# Tuning a minibinder against a Bacteroides acyltransferase

The target is an acyltransferase from Bacteroides.

Target sequence: MRKFLLLYSYLLSWLKGINVIILARCAYPEVYIDCRAYFSINSWKNLSIGRRSYVGAYTTLMVVDDPLGKLGKAALFIGRDTYIGEWNNLRAGGGKISIGNNVLISQHVSIIASGHLIEKDKLIALQPWTIDKNGVSIGDDVWIGANSVILPGVIIGRGAVIGAGSIVTKNVPEYAVVAGNPAHIIKYRI

Starting binder: SRLSPEEKDDFYDILDDMPNLSPEEIMRRFFNFFKKFPSAIDVFEKQMGGEFPRMMMLMEQLLKMTGVDEEELRRFFDMYRNR

A model of the two together, with the target as the first chain:
């Protein structure tokens, strides 16, 4: 009994010291994952990060199913050769975030898969996540500038550019350059 | 090297369950995982560095104290030490 209690105490101390990031690196040995990144994952089977991608310091990757069970499975798919810089917040809560290959996500970007319903006769916190504006899709070769927000339901086409500080509320066509709050098309790449 | 899709799938089951498992249950799950997939040992050893030999030592000591599957434990850790 005494030997078991000592071993159990040591094991518990070791488990408290082990970082989930070390375990994530075992799953993704060909991905750079900064030791200061944060993984909030309820379903690891619905997380995928392609080889040679980069997850920067203080970036949060969240894959959490809808607690009410009304939506499909949450998922976060990140392609190969995709750079996710520092302080980003990729929230696949109750929805799917799909990010293509060769994407550049700068710093302080928020990508949000779902929002709350806002019916006036109920507290917002007690209302379920939205169904009709759910998920985010980002094509290959996209550049998302720092301090941008991508709202639920948005599809960003291949080759698009999101100017820094943009609030993207609508789909962005392929190769479009958008900026502003709300974001609007400035030009197209040529 | 990297984990195969089958290895990764089973590893994800462990990760999903870990918040609700005791330390003994976690070590039993990893023991069963490395027994089923000995090739995964190389990946974990490389990625975990010095934390991996510590995990394996704790696993052997803890699971031996349970008295469960003593022959399987002996065979596994003999294989692990001889690779």
């Amino acid at each position: 009994m005494r030997k078991f209690l000592l071993l159990y105490s040591y094991l518990l101390s070791w488990l408290k010291g082990i970082n989930v990031i070390i375990l994530a690196r075992c799953a993704y040995p060909e991905v750079y994952i900064d030791c200061r990144a944060y993984f909030s994952i309820n379903s690891w089977k619905n997380l995928s990060i392609g080889r040679r991608s980069y997850v920067g310091a203080y970036t949060t990757l969240m894959v959490v199913d809808d607690p009410l069970g009304k939506l499909g499975k949450a998922a976060l798919f990140i392609g190969r050769d995709t750079y996710i810089g520092e302080w980003n917040n990729l929230r696949a809560g109750g929805g799917k975030i799909s990010i293509g290959n060769n994407v550049l996500i700068s710093q302080h970007v928020s990508i949000i898969a779902s929002g709350h319903l806002i019916e006036k006769d109920k507290l917002i916190a007690l209302q379920p996540w939205t169904i009709d504006k759910n998920g985010v899709s980002i094509g290959d070769d996209v550049w998302i500038g720092a301090n941008s927000v991508i709202l639920p339901g948005v599809i960003i086409g291949r080759g698009a550019v999101i100017g820094a500080g943009s609030i993207v509320t609508k789909n962005v066509p392929e190769y479009a350059v958008v900026a502003g709050n709300p974001a609007h098309i400035i030009k197209y790449r040529i | 090297s990297r984990l195969s899709p089958e290895e990764k799938d089973d590893f994800y089951d462990i990760l999903d369950d870990m918040p609700n498992l005791s330390p003994e249950e976690i070590m039993r799950r990893f023991f069963n995982f490395f027994k089923k997939f000995p090739s995964a040992i190389d990946v974990f050893e490389k990625q975990m560095g010095g934390e991996f030999p510590r995990m394996m030592m704790l696993m052997e000591q803890l699971l031996k104290m349970t008295g469960v599957d003593e022959e399987e434990l002996r065979r596994f850790f003999d294989m692990y030490r001889n690779r």

All structures and binding changes described here are computational predictions, not measurements.

## 1. L62->F

L62->F is a predicted improvement on the starting binder. In the binder's fourth helix, leucine lies against target L7 and L11. Phenylalanine keeps both and reaches F4 and Y8, while binder P23 gains target L12. The larger ring probably covers this hydrophobic helix face more fully. The mutant becomes the running best.

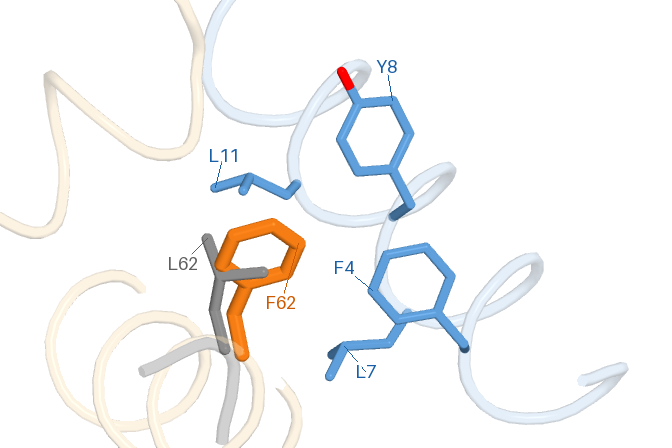
L62->F beside target F4, L7, Y8 and L11, with the old side chain gray, the new one orange and target residues blue. Dashes in these pictures mark polar contacts in a single prediction; the text follows the consensus of the predictions, so the two can differ.

## 2. F44->T

Once F44->T is introduced, the predicted interaction weakens sharply. F44, in the binder's third helix, rests on target C26; with threonine there, the binder cannot be placed reliably. A small polar side chain presumably fails to fill the ring's space. F44 stays.

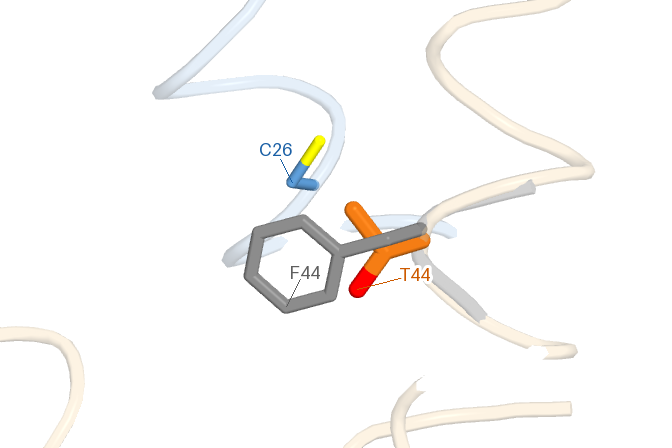
F44->T beside target C26.

## 3. M27->F/M48->G/M65->E

The M27->F/M48->G/M65->E variant is predicted to bind far more weakly than the running best. Binder M27 normally touches target L11 and W14, M48 meets W14, I22 and C26, and M65 meets F4 and L7. The mutant has no dependable bound arrangement and is dropped. Glycine removes a side chain and can loosen a helix, but no mutation can be singled out.

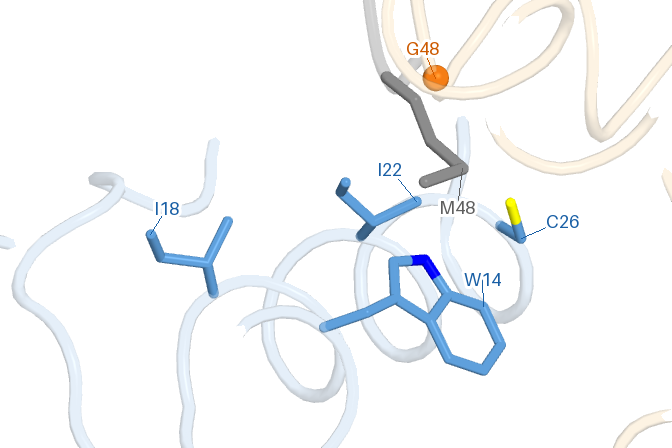
M48->G beside target W14, I18, I22 and C26.

## 4. M18->V

M18->V is a large predicted regression from the running best. Methionine extends from the binder's first helix to target L23, whereas valine makes no lasting contact. Valine is probably too short, and its branching also suits a helix less well. M18 is retained.

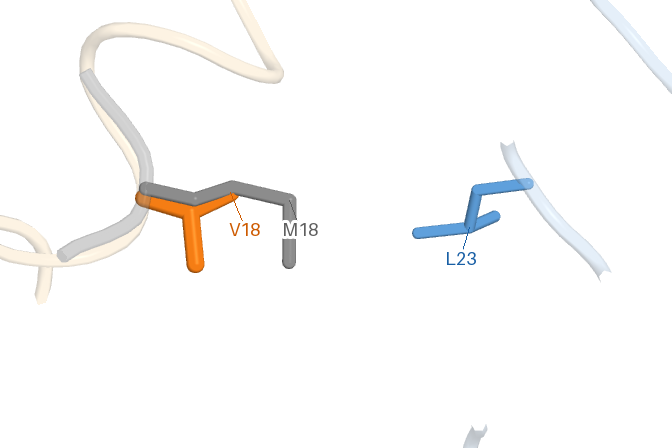
M18->V beside target L23.

## 5. K8->F/F11->W/E51->W

With K8->F/F11->W/E51->W, the modelled interaction becomes much weaker. Beforehand, binder K8 hydrogen-bonds to the backbone of target A27, F11 sits against L23, C26 and A27, and E51 hydrogen-bonds to W14. Afterwards, the binder's position is uncertain. The bulky aromatics may crowd the interface, though their separate effects are unknown. None is kept.

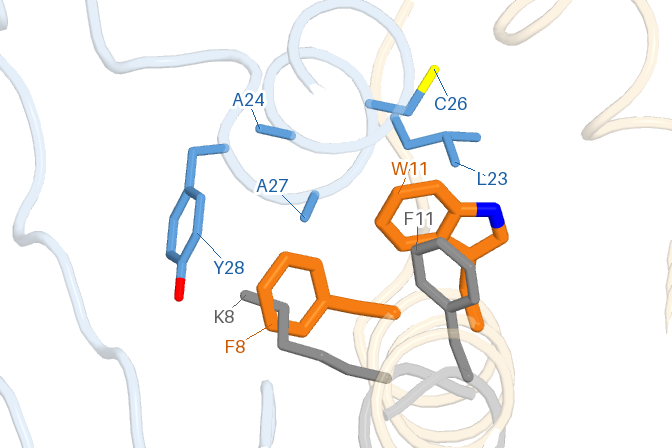
F11->W and K8->F beside target L23, A24, C26, A27 and Y28.

## 6. Y12->L

The Y12->L variant is predicted to be a far stronger binder than the running best. Tyrosine, in the binder's first helix, touches target A27, W44 and K45 and hydrogen-bonds to Y28. Leucine keeps only W44 and K45, and binder K8 now lies against target Y28. The contacts alone do not explain so large a gain; perhaps the smaller side chain lets the helix seat more comfortably. This mutation is carried forward.

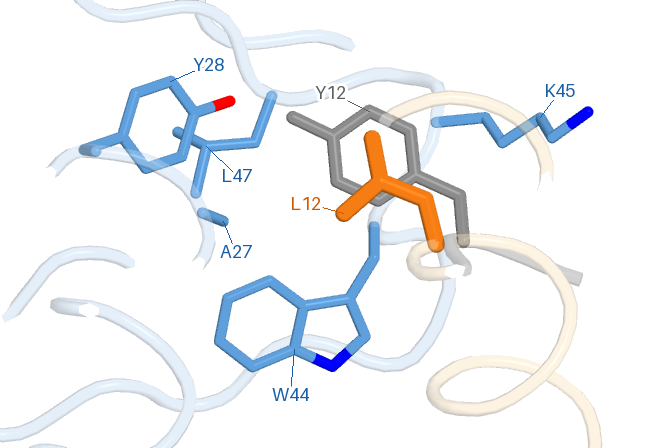
Y12->L beside target A27, Y28, W44, K45 and L47.

## 7. D9->S/L15->F/L58->M

D9->S/L15->F/L58->M brings a steep drop in predicted binding. In the running best, D9 forms a salt bridge with target K45, L15 contacts target L23 and W44, and L58 contacts target Y10, L11 and W14. The mutant yields no trustworthy complex and is discarded. The lost charge pair and the altered packing could both contribute.

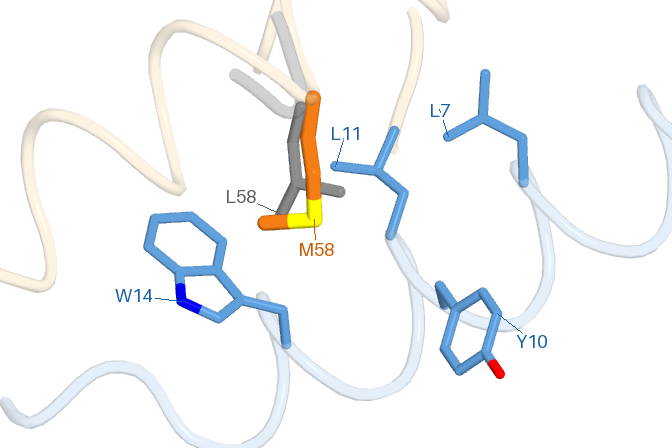
L58->M beside target L7, Y10, L11 and W14.

## 8. T66->A

Once T66->A is introduced, the computed interaction persists essentially unaltered. Threonine, in the binder's fourth helix, has no consistent target partner, and alanine only grazes target F4. Binder M48 picks up target W14 without evident benefit. Position 66 appears peripheral, and threonine stays.

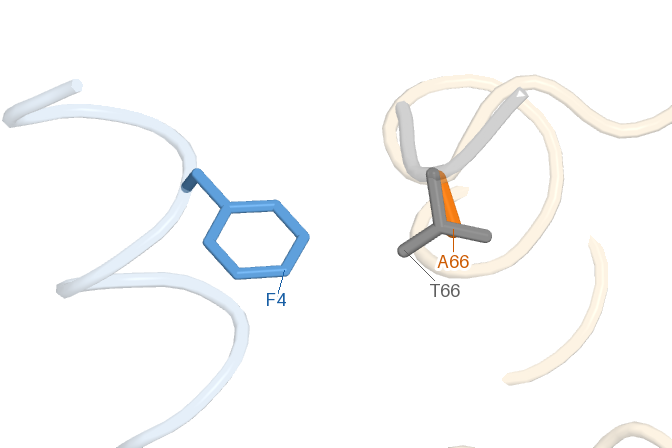
T66->A beside target F4.

## 9. R2->Y/K8->L/M65->A

The R2->Y/K8->L/M65->A variant is about level with the running best in predicted binding. Binder loop residue 2 exchanges a salt bridge with target E30 for packing against P29 and E30, and no longer holds a positive charge near target R51. Binder L8 still touches target A27 but loses the hydrogen bond and Y28, while A65 leaves target K3 and L7 and merely brushes F4. Elsewhere, binder V43 gains target P29 and binder L58 loses target L11. Gains and losses may cancel, and the running best stands.

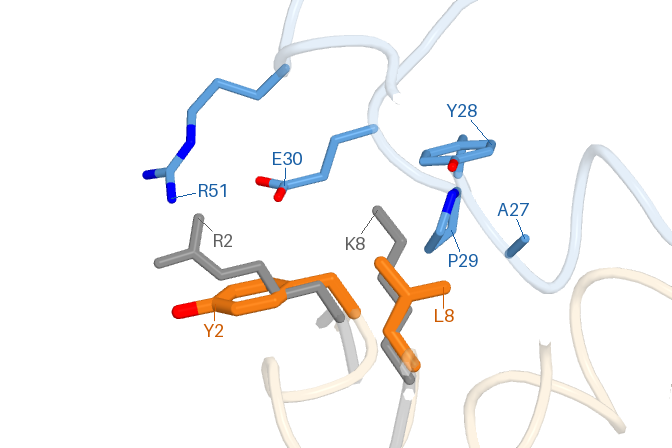
R2->Y and K8->L beside target A27, Y28, P29, E30 and R51.

## 10. D13->N/L15->T/D16->T

D13->N/L15->T/D16->T is a severe predicted regression. Along the binder's first helix, D13 pairs with target K45, L15 lies against L23 and W44, and D16 touches S43 and W44 while hydrogen-bonding to the W44 backbone. The mutant has no convincing placement and is set aside. Removing acids near a lysine while shrinking a hydrophobic side chain plausibly undermines this whole patch.

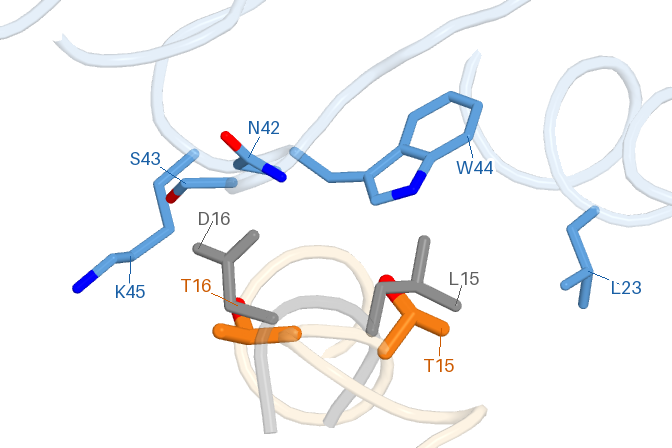
D16->T and L15->T beside target L23, N42, S43, W44 and K45.

## 11. M65->E

With M65->E alone, the predicted interaction stays about the same. Glutamate keeps methionine's contacts with target F4 and L7 but loses K3. Binder M48 gains target W14, and binder L58 loses target L11. The mutation is not kept. Its neutrality suggests that mutant 3 suffered mainly at position 27 or 48, although the background has since changed.

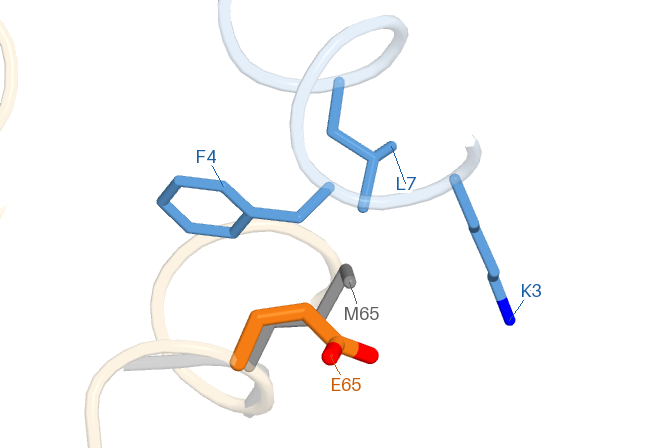
M65->E beside target K3, F4 and L7.

## 12. K8->L/M65->A/R75->E

The K8->L/M65->A/R75->E variant is expected to bind much like the running best. Binder L8 again touches target A27 without the hydrogen bond or the Y28 contact, and A65 only skims target F4 and L7. Binder position 75, in the fifth helix, has no stable target contact with either charge. As before, binder V43 gains P29 and L58 loses L11 on the target. The K8 hydrogen bond appears dispensable, but nothing is carried forward.

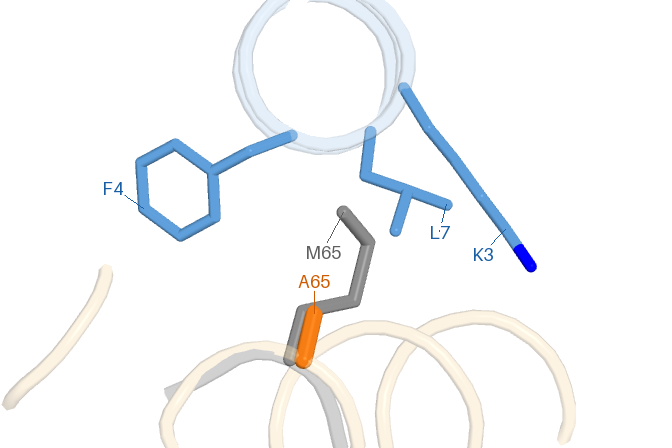
M65->A, from the combined mutant, beside target K3, F4 and L7.

## 13. M65->A

M65->A by itself makes no appreciable change to predicted binding. Alanine retains target F4 and gives up K3 and L7. Since glutamate is also tolerated, methionine's contacts probably add little. The running best is unchanged.

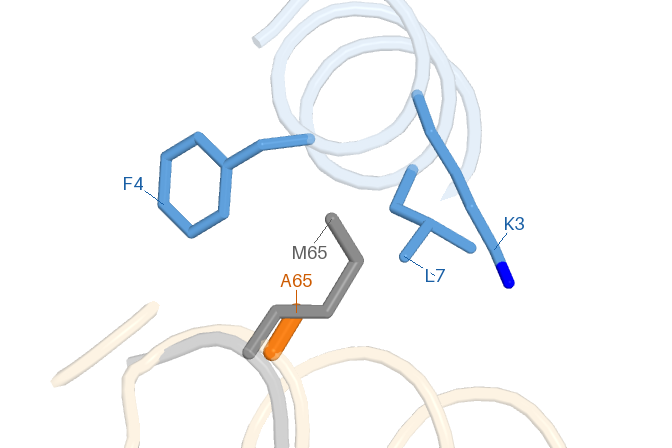
M65->A beside target K3, F4 and L7.

## 14. F11->Y/R28->Q/L58->Q

Once F11->Y/R28->Q/L58->Q is introduced, the predicted interaction strengthens. Binder Y11 preserves the ring's contacts with target L23, C26 and A27 and adds a hydrogen bond to the L23 backbone. Binder residue 28 has no persistent target contact in either form. Q58 keeps target W14 and exchanges Y10 and L11 for S13.

Elsewhere, binder I26 and F30 gain target W14, and V43 gains target P29. Binder P23 loses target Y8, I26 loses target L15, and E51 loses its hydrogen bond to target W14. The new backbone bond and the repacking around W14 are both plausible causes, but neither is tested alone. All three mutations are kept.

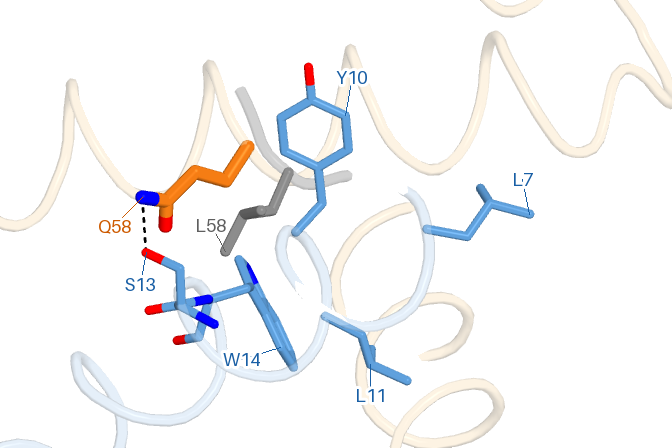
L58->Q beside target L7, Y10, L11, S13 and W14.

## 15. L15->F

The L15->F variant is predicted to be a far weaker binder than the running best. Phenylalanine touches target L23 and W44 just as leucine does, and binder R2 loses its packing against target E30. These contacts do not account for the size of the loss. The ring may fit poorly and displace the first helix, which could also have contributed in mutant 7. L15 stays.

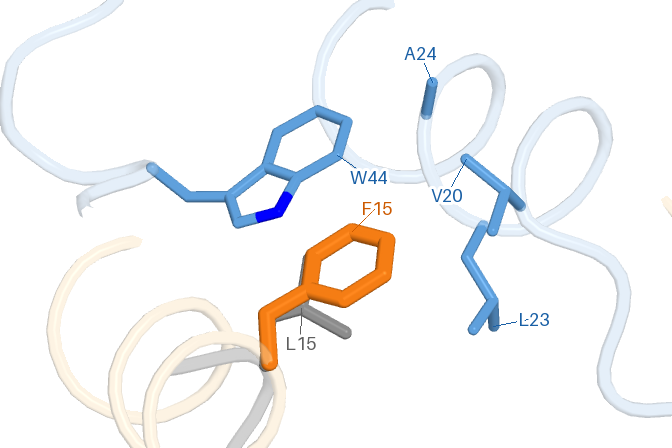
L15->F beside target V20, L23, A24 and W44.

## The resulting design

The best design overall carries F11->Y/Y12->L/R28->Q/L58->Q/L62->F. It is predicted to bind far better than the starting binder, and its interface is modelled with confidence.

Final sequence: SRLSPEEKDDYLDILDDMPNLSPEEIMQRFFNFFKKFPSAIDVFEKQMGGEFPRMMMQMEQFLKMTGVDEEELRRFFDMYRNR

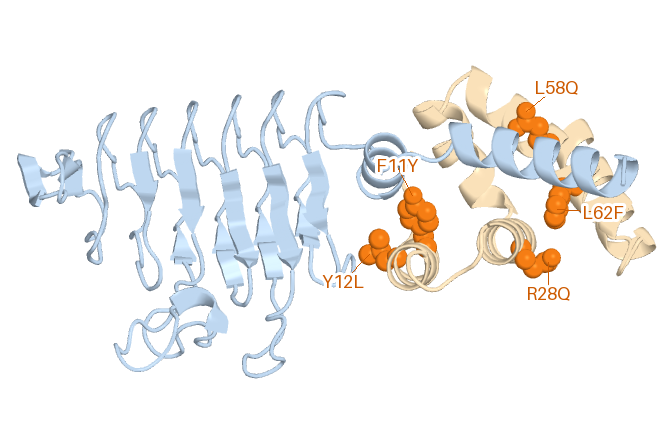
The final complex, with the target pale blue, the binder pale orange and side chains that differ from the start as orange spheres.

## What this target wants

The predictions favor a first binder helix with closely matched side-chain sizes: leucine at 12 and 15 against target W44, methionine at 18 reaching L23, and an aromatic ring at 11, where tyrosine can also bond to the backbone. Aspartates at 9, 13 and 16 complement target K45 and the neighboring backbone, although their replacements are tested only in combination.

Elsewhere, the predictions favor phenylalanine at binder position 44 against target C26, and at 62 against target L7 and L11. Target W14 is surrounded in the best design by binder I26, M27, F30, M55, Q58 and M59. Binder positions 65 and 66 tolerate the substitutions tried, and 2, 8 and 75 accept some in combination.

The changes to avoid, on these predictions, are valine at 18, threonine at 44, phenylalanine at 15 and a return to tyrosine at 12. Extra bulk helps at 62 and hurts at 15, so each hydrophobic side chain should be sized to its own site.